# Substitutions in a minibinder against a JmjC domain-containing protein

The target is a JmjC domain-containing protein from Thermotogaceae.

Target sequence: MDEPIKMSSAEKLTPLIEGLQARKIKFESPSVGKAEIHRDWHDLYVVLEGRAKVQLGELSGQIDEVSVGELRSNEMKVEQEIELTEGDILLIPAGVAHRTIVDSFYLQWVFKIPRVRG

Starting binder sequence: SEQEKEDLKEEELKIVKAKSKKDDLEKVAEIILRLLRRIAYLTGSPGPAPFYGAKSMKIEDKGDHFIITVTSKKGEKTIFNLPLTDGEINQ

The predicted pose of the binder on its target:
């Protein structure tokens, strides 16, 4: 069998960086998001305008796996609530149940960062 | 080293409430690079080598995309384009 090819950290990072996603999400009216778990992605929120509350905890009730590693529910056990305002940064690790509650206008970036599950 | 210990820390629930200015992409880049180094280490190397190469990451906002520059410890730069797409409310 062939010898392993040694690669720099930059070379190992290229496929992971190409897997990054960035989204801009706007809420223009009151909203209670569906509770979600992303098993394969870390979410990194960056608040651009407005404010929101993010509830963190565990999914409850009927839990649906809407695609591989993507879980949703209308119910969650809220263990923590964080208020986000302009300029705040929040890292939600993969596997953490969360939902976003908005009372009015809210604008954010979301960076989705891959995670490899063992 | 301290950098190796930091890079090897498991991802954990990290709820950081900090007031950031719009150009605080430096902090975002540090977080992303740390997470990606950990993944690269866990999936790509049986030895200590995974902590070499990438020294820093810079992210620049271009409005409809980001430019990501990864600088190696030897100063070599690799540039990536990260599209910024519109998301939708999931409700």
């Amino acid at each position: 069998m062939d010898e392993p090819i040694k690669m720099s950290s930059a070379e190992k990072l290229t496929p992971l960086i190409e897997g990054l996603q960035a989204r801009k999400i706007k809420f223009e009216s009151p909203s209670v998001g569906k509770a979600e778990i992303h098993r394969d992605w870390h979410d990194l929120y960056v608040v651009l305008e407005g404010r929101a509350k993010v509830q963190l905890g565990e999914l409850s009730g009927q839990i649906d796996e809407v695609s591989v590693g993507e879980l949703r529910s209308n119910e969650m056990k809220v263990e923590q609530e964080i208020e986000l305002t302009e300029g705040d940064i929040l890292l939600i690790p993969a596997g953490v149940a969360h939902r976003t509650i908005v009372d009015s206008f809210y604008l954010q970036w979301v960076f989705k960062i891959p995670r490899v599950r063992g | 080293s301290e950098q190796e210990k930091e890079d090897l820390k498991e991802e954990e629930l990290k709820i950081v409430k900090a007031k950031s200015k719009k150009d605080d992409l430096e902090k975002v880049a540090e977080i992303i690079l740390r997470l990606l180094r950990r993944i690269a280490y866990l999936t790509g190397s049986p030895g200590p080598a995974p902590f070499y190469g990438a020294k820093s990451m810079k992210i620049e906002d271009k409005g409809d995309h980001f430019i990501i520059t990864v600088t190696s410890k030897k100063g070599e730069k690799t540039i990536f384009n990260l599209p910024l797409t519109d998301g939708e409310i999931n409700q």

All structures here, and all judgments of whether binding rises, falls or holds steady, are computed rather than measured.

## I89M

The loop substitution I89M is predicted to be harmless, but brings no gain and is not kept. Binder Ile89 rests against target Phe27, and methionine keeps that contact while also reaching target Thr100. Elsewhere, binder Leu36 loses target Ile113. Either nonpolar side chain seems an adequate partner for the aromatic ring.

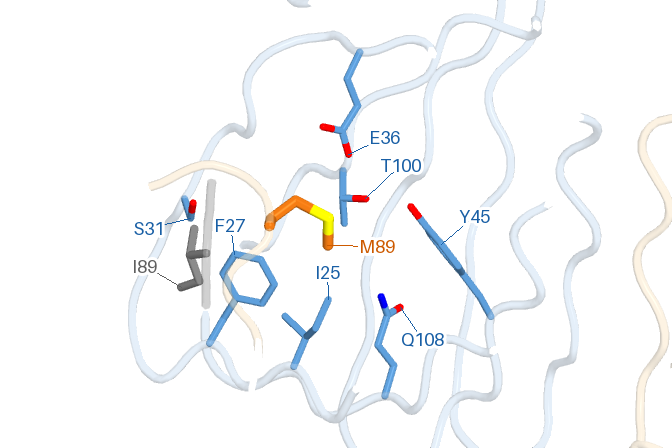
I89M near target Phe27 and Thr100, with the old side chain in gray, the new one in orange and target residues in blue. Here and below, any dashes link polar atoms that lie close in one sampled model; some don't hold up in repeat predictions, and the text doesn't count them.

## E11P

Predicted affinity is higher with E11P, and this mutant becomes the parent sequence. Glu11, in a binder loop, has no lasting target contact, whereas proline sits against target His42. Nearby, binder Leu13 gains target Ile82, Leu90 and Ile92, although binder Leu35 loses target Leu91. Proline's ring restricts the backbone and offers a nonpolar surface, so it may both cover the histidine and hold the loop against this hydrophobic patch.

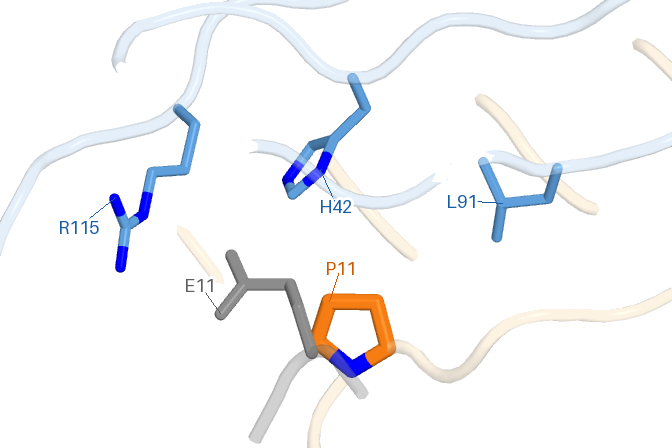
E11P with target His42, Leu91 and Arg115.

## Y52W

The calculation is indifferent to Y52W, so tyrosine stays. In its binder loop, Tyr52 only grazes target Leu13. The larger tryptophan lies against target Ser9 and Lys12, and binder Ile32 gains target Leu44. The new ring's partners are polar, which may be why covering them brings no clear benefit.

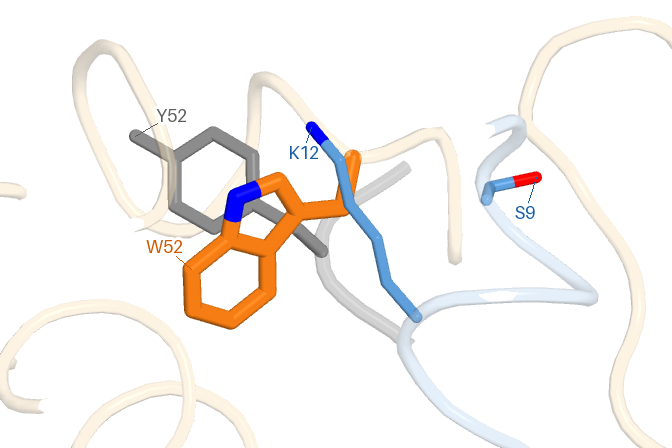
Y52W beside target Ser9 and Lys12.

## I15K

I15K, in the binder's first strand, leaves predicted affinity about the same and is not carried forward. Ile15 lightly brushes a target patch that includes Ile82, Leu84 and Asp88. Lysine makes firmer contact with target Leu84, forms a salt bridge with target Asp88 and hydrogen-bonds to the backbone of target Glu83. Binder Val16 and Lys17 also gain contacts. The cost of stripping water from charged groups may offset these additions.

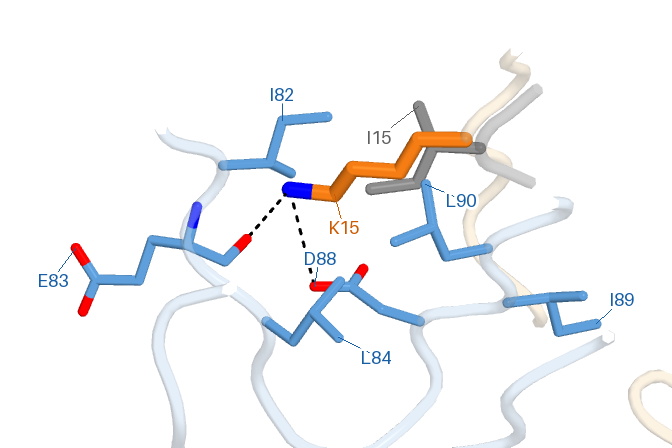
I15K among target Ile82, Glu83, Leu84 and Asp88.

## S72D

S72D is computed to be neutral, and the parent sequence stands. Ser72, in the binder's third strand, has no regular partner on the target, and aspartate merely skims target Ser8, Ser9 and Ala10. None of these offers a positive side chain to pair with the new charge.

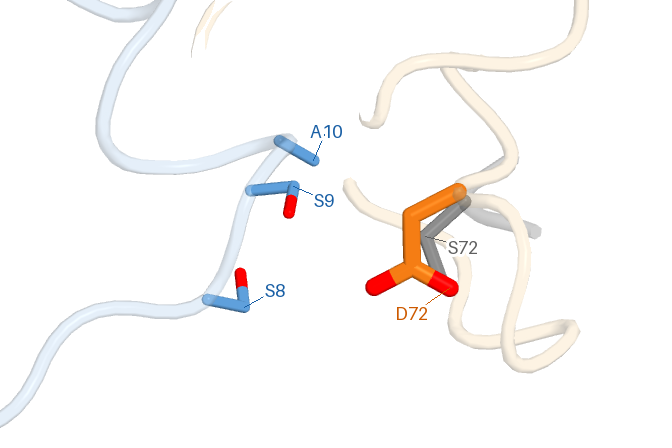
S72D near target Ser8, Ser9 and Ala10.

## T43L

The T43L mutant is neither a better nor a poorer predicted binder and is set aside. In the binder's second helix, leucine turns threonine's glancing contact with target Val116 into a fuller one. Hydrogen bonds rearrange around binder Lys17 and Ala18, and binder Asp24 loses target Val46. The target's Val116 lies in its terminal loop, where extra hydrophobic contact may be worth little.

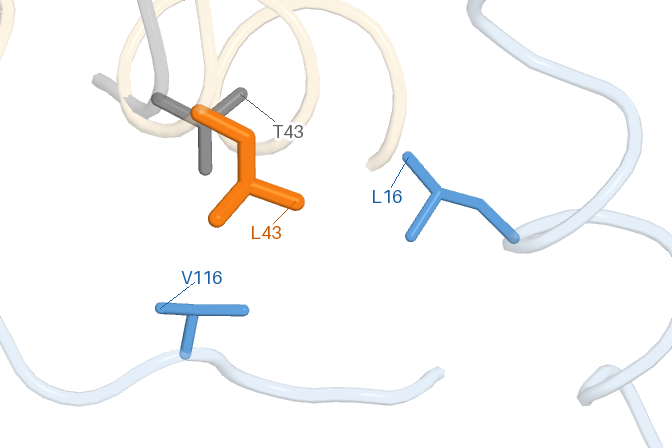
T43L with target Leu16 and Val116.

## I32L

I32L is favored by the calculation and joins E11P in the parent sequence. From the binder's second helix, Ile32 meets target Leu20, Phe111 and Ile113, of which leucine retains Leu20 and Ile113.

The binder also shifts on the target. Its Ile15 gains target Ile82, its Lys17 hydrogen-bonds to the backbone of target Glu83, and its Ala18 trades a backbone hydrogen bond with target Gly87 for a packing contact. Binder Leu13 and Asp24 lose target Ile92 and Val46, respectively.

The local contacts alone do not explain the gain. Leucine branches farther from the backbone and generally suits helices better than isoleucine, so it may let the whole interface settle more comfortably.

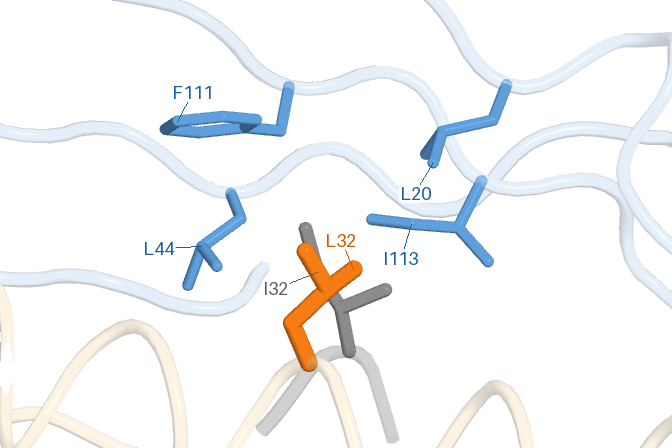
I32L among target Leu20, Leu44, Phe111 and Ile113.

## G63N

Predicted binding holds steady with G63N, which is not kept. Glycine and asparagine alike make only marginal contact with target Lys24, so this binder loop appears to have room for a side chain but little use for it.

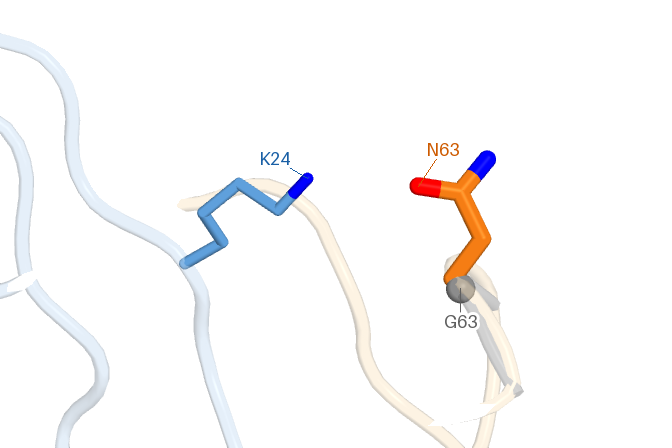
G63N beside target Lys24.

## G63D

At the same position, G63D is also predicted to be harmless, and glycine remains. Aspartate could in principle pair with target Lys24, but the contact stays as faint as glycine's. Opposite charges near each other do not guarantee a salt bridge.

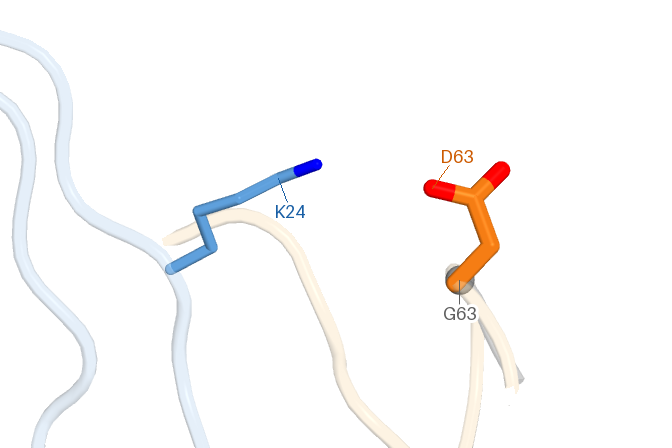
G63D beside target Lys24.

## Q91K

Q91K makes no appreciable difference to predicted affinity and is dropped. The binder's last residue, Gln91, brushes target residues including Arg23, Ile25 and Lys112, while lysine grazes target Lys34 instead. A loosely held chain end probably contributes little with either side chain.

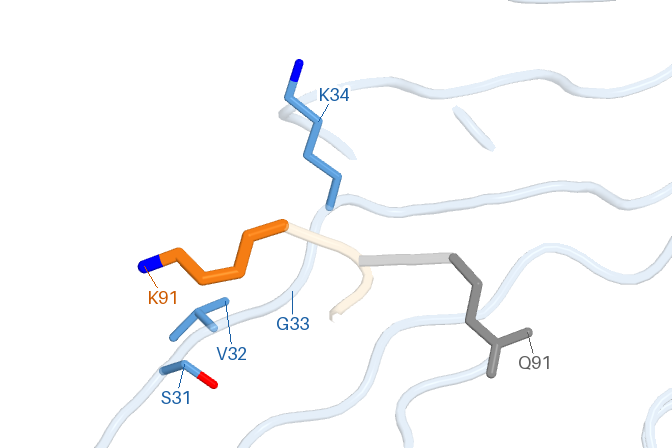
Q91K near target Ser31, Gly33 and Lys34, with the old binder laid onto the new pose.

## E76K

The charge reversal E76K is computed to be neutral, leaving the parent sequence as it is. At this position in the binder's fourth strand, neither glutamate nor lysine holds a contact with the target, which likely explains the tolerance.

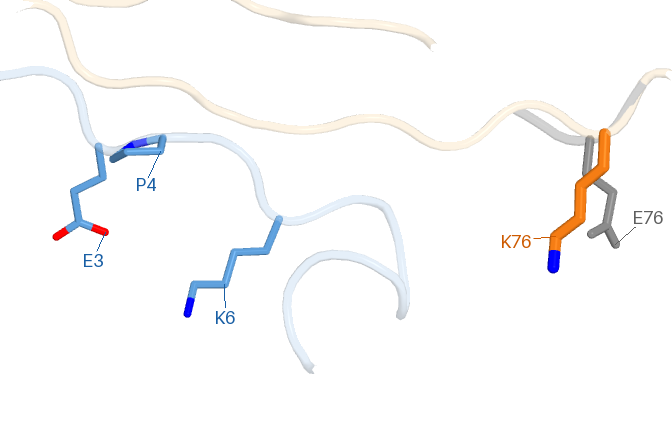
E76K with target Glu3, Pro4 and Lys6.

## N90L

N90L is neither favored nor disfavored by the calculation, so asparagine stays. Asn90, in the binder's terminal loop, lightly touches target Gly33, Lys34, Glu36 and Arg72. Leucine only skims target Lys34 and Glu36, charged neighbors that presumably offer a hydrophobic side chain little.

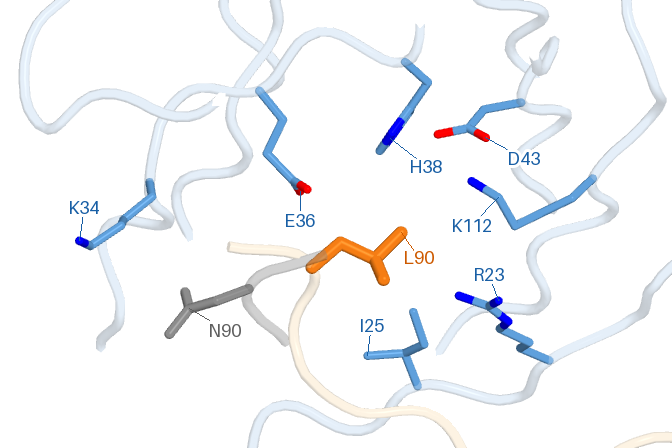
N90L near target Lys34 and Glu36.

## F66I

F66I gives a comparable predicted binder and is not adopted. Phe66, in the binder's third strand, lies against target Ala22, Trp109 and Phe111, and the smaller isoleucine gives up Ala22. Binder Leu32 replaces Val28 against target Phe111, and binder Ile59 gains target Trp109. Such rearrangement of hydrophobic neighbors may compensate for the missing ring.

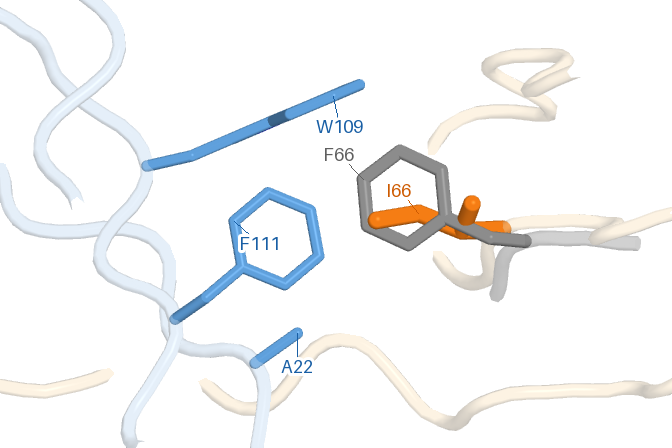
F66I against target Ala22, Trp109 and Phe111.

## E12L

Predicted affinity is lower with E12L, so the parent sequence keeps glutamate. Glu12, in a binder loop, is only in slight contact with target Leu91 and Pro93, and leucine has no persistent partner.

The larger change is in how the binder sits. Target His42 now meets binder Leu13 instead of Pro11, and target Leu56 meets binder Ile15 instead of Leu13. The backbone of target Leu91 pairs with binder Val16 instead of Lys14. This pattern suggests that the segment slides by two residues into a less favorable alignment. A residue with little direct contact may still help position its neighbors.

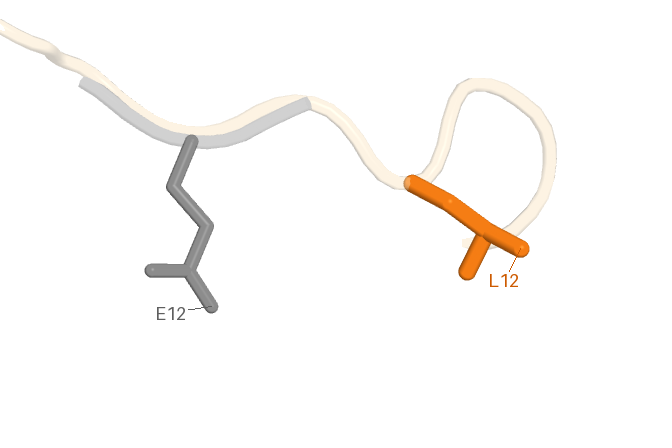
E12L with the old binder laid onto the new pose and no target residue close enough to be drawn.

## N81D

With N81D, predicted binding is essentially unchanged, and the substitution is not retained. Asn81, in the binder's fourth strand, grazes target Leu13, while aspartate has no consistent contact. So faint an interaction seems to cost little when lost.

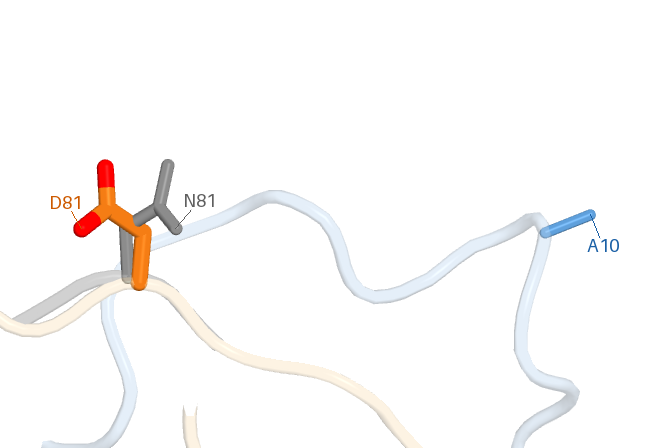
N81D with target Ala10.

## P48Y

P48Y is predicted to be helpful and enters the parent sequence. Pro48, in the binder's third helix, scarcely reaches target Leu16. Tyrosine lies against target Ile17 and Glu18 and hydrogen-bonds to the latter's backbone. Farther away, binder Asp23 gains target Trp109 and binder Asn90 hydrogen-bonds to target Glu36, while binder Lys21 loses its salt bridge with target Glu86. Tyrosine plausibly suits this target loop because its ring can cover nonpolar surface while its hydroxyl can bond to exposed backbone.

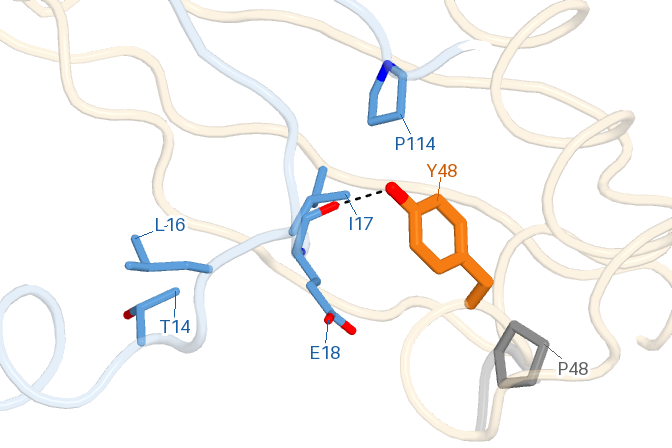
P48Y beside target Leu16, Ile17 and Glu18.

## E11P, I32L and P48Y together

The best design of the series carries these three substitutions and is a far better predicted binder than the starting sequence.

Final binder sequence: SEQEKEDLKEPELKIVKAKSKKDDLEKVAEILLRLLRRIAYLTGSPGYAPFYGAKSMKIEDKGDHFIITVTSKKGEKTIFNLPLTDGEINQ

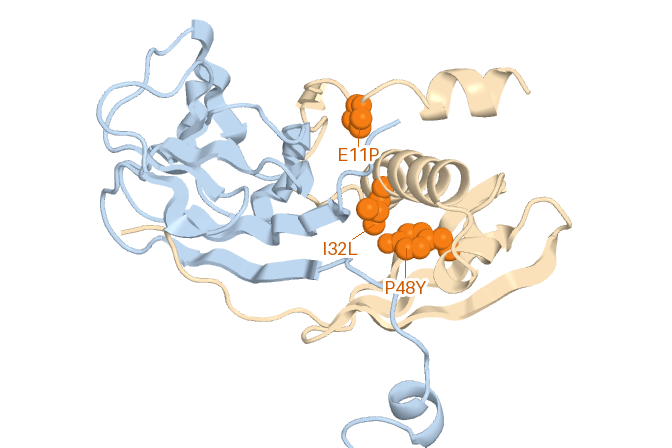
The whole final complex, with the target in pale blue, the binder in pale orange and the side chains that differ from the start as orange spheres.

## What the target wants from a binder

The predictions favor a hydrophobic center flanked by backbone pairing. Binder Val28, Ile31, Leu32 and Leu35 present aliphatic side chains to a target surface that includes Leu20, Leu44, Leu91, Phe111 and Ile113, with leucine preferred over isoleucine at position 32. Binder Phe66, Leu82 and Leu84 cover the area around target Ala22, Trp109 and Phe111, and isoleucine also serves at position 66. Binder Lys14 and Val16 pair with the backbone of target Leu91 and Ile89, as binder Thr85 and Gly87 do with target Ala22 and Lys24. Salt bridges link binder Glu10 to target Arg115 and binder Lys17 to target Asp88.

Around this center, the calculation favors proline at binder position 11, against target His42, and tyrosine at position 48, against target Ile17 and Glu18. It disfavors leucine in place of binder Glu12, which comes with a shifted strand pairing. The changes in size or charge tried at binder positions 15, 43, 52, 63, 72, 76, 81 and 89 to 91 bring no clear predicted gain, even where they add contacts.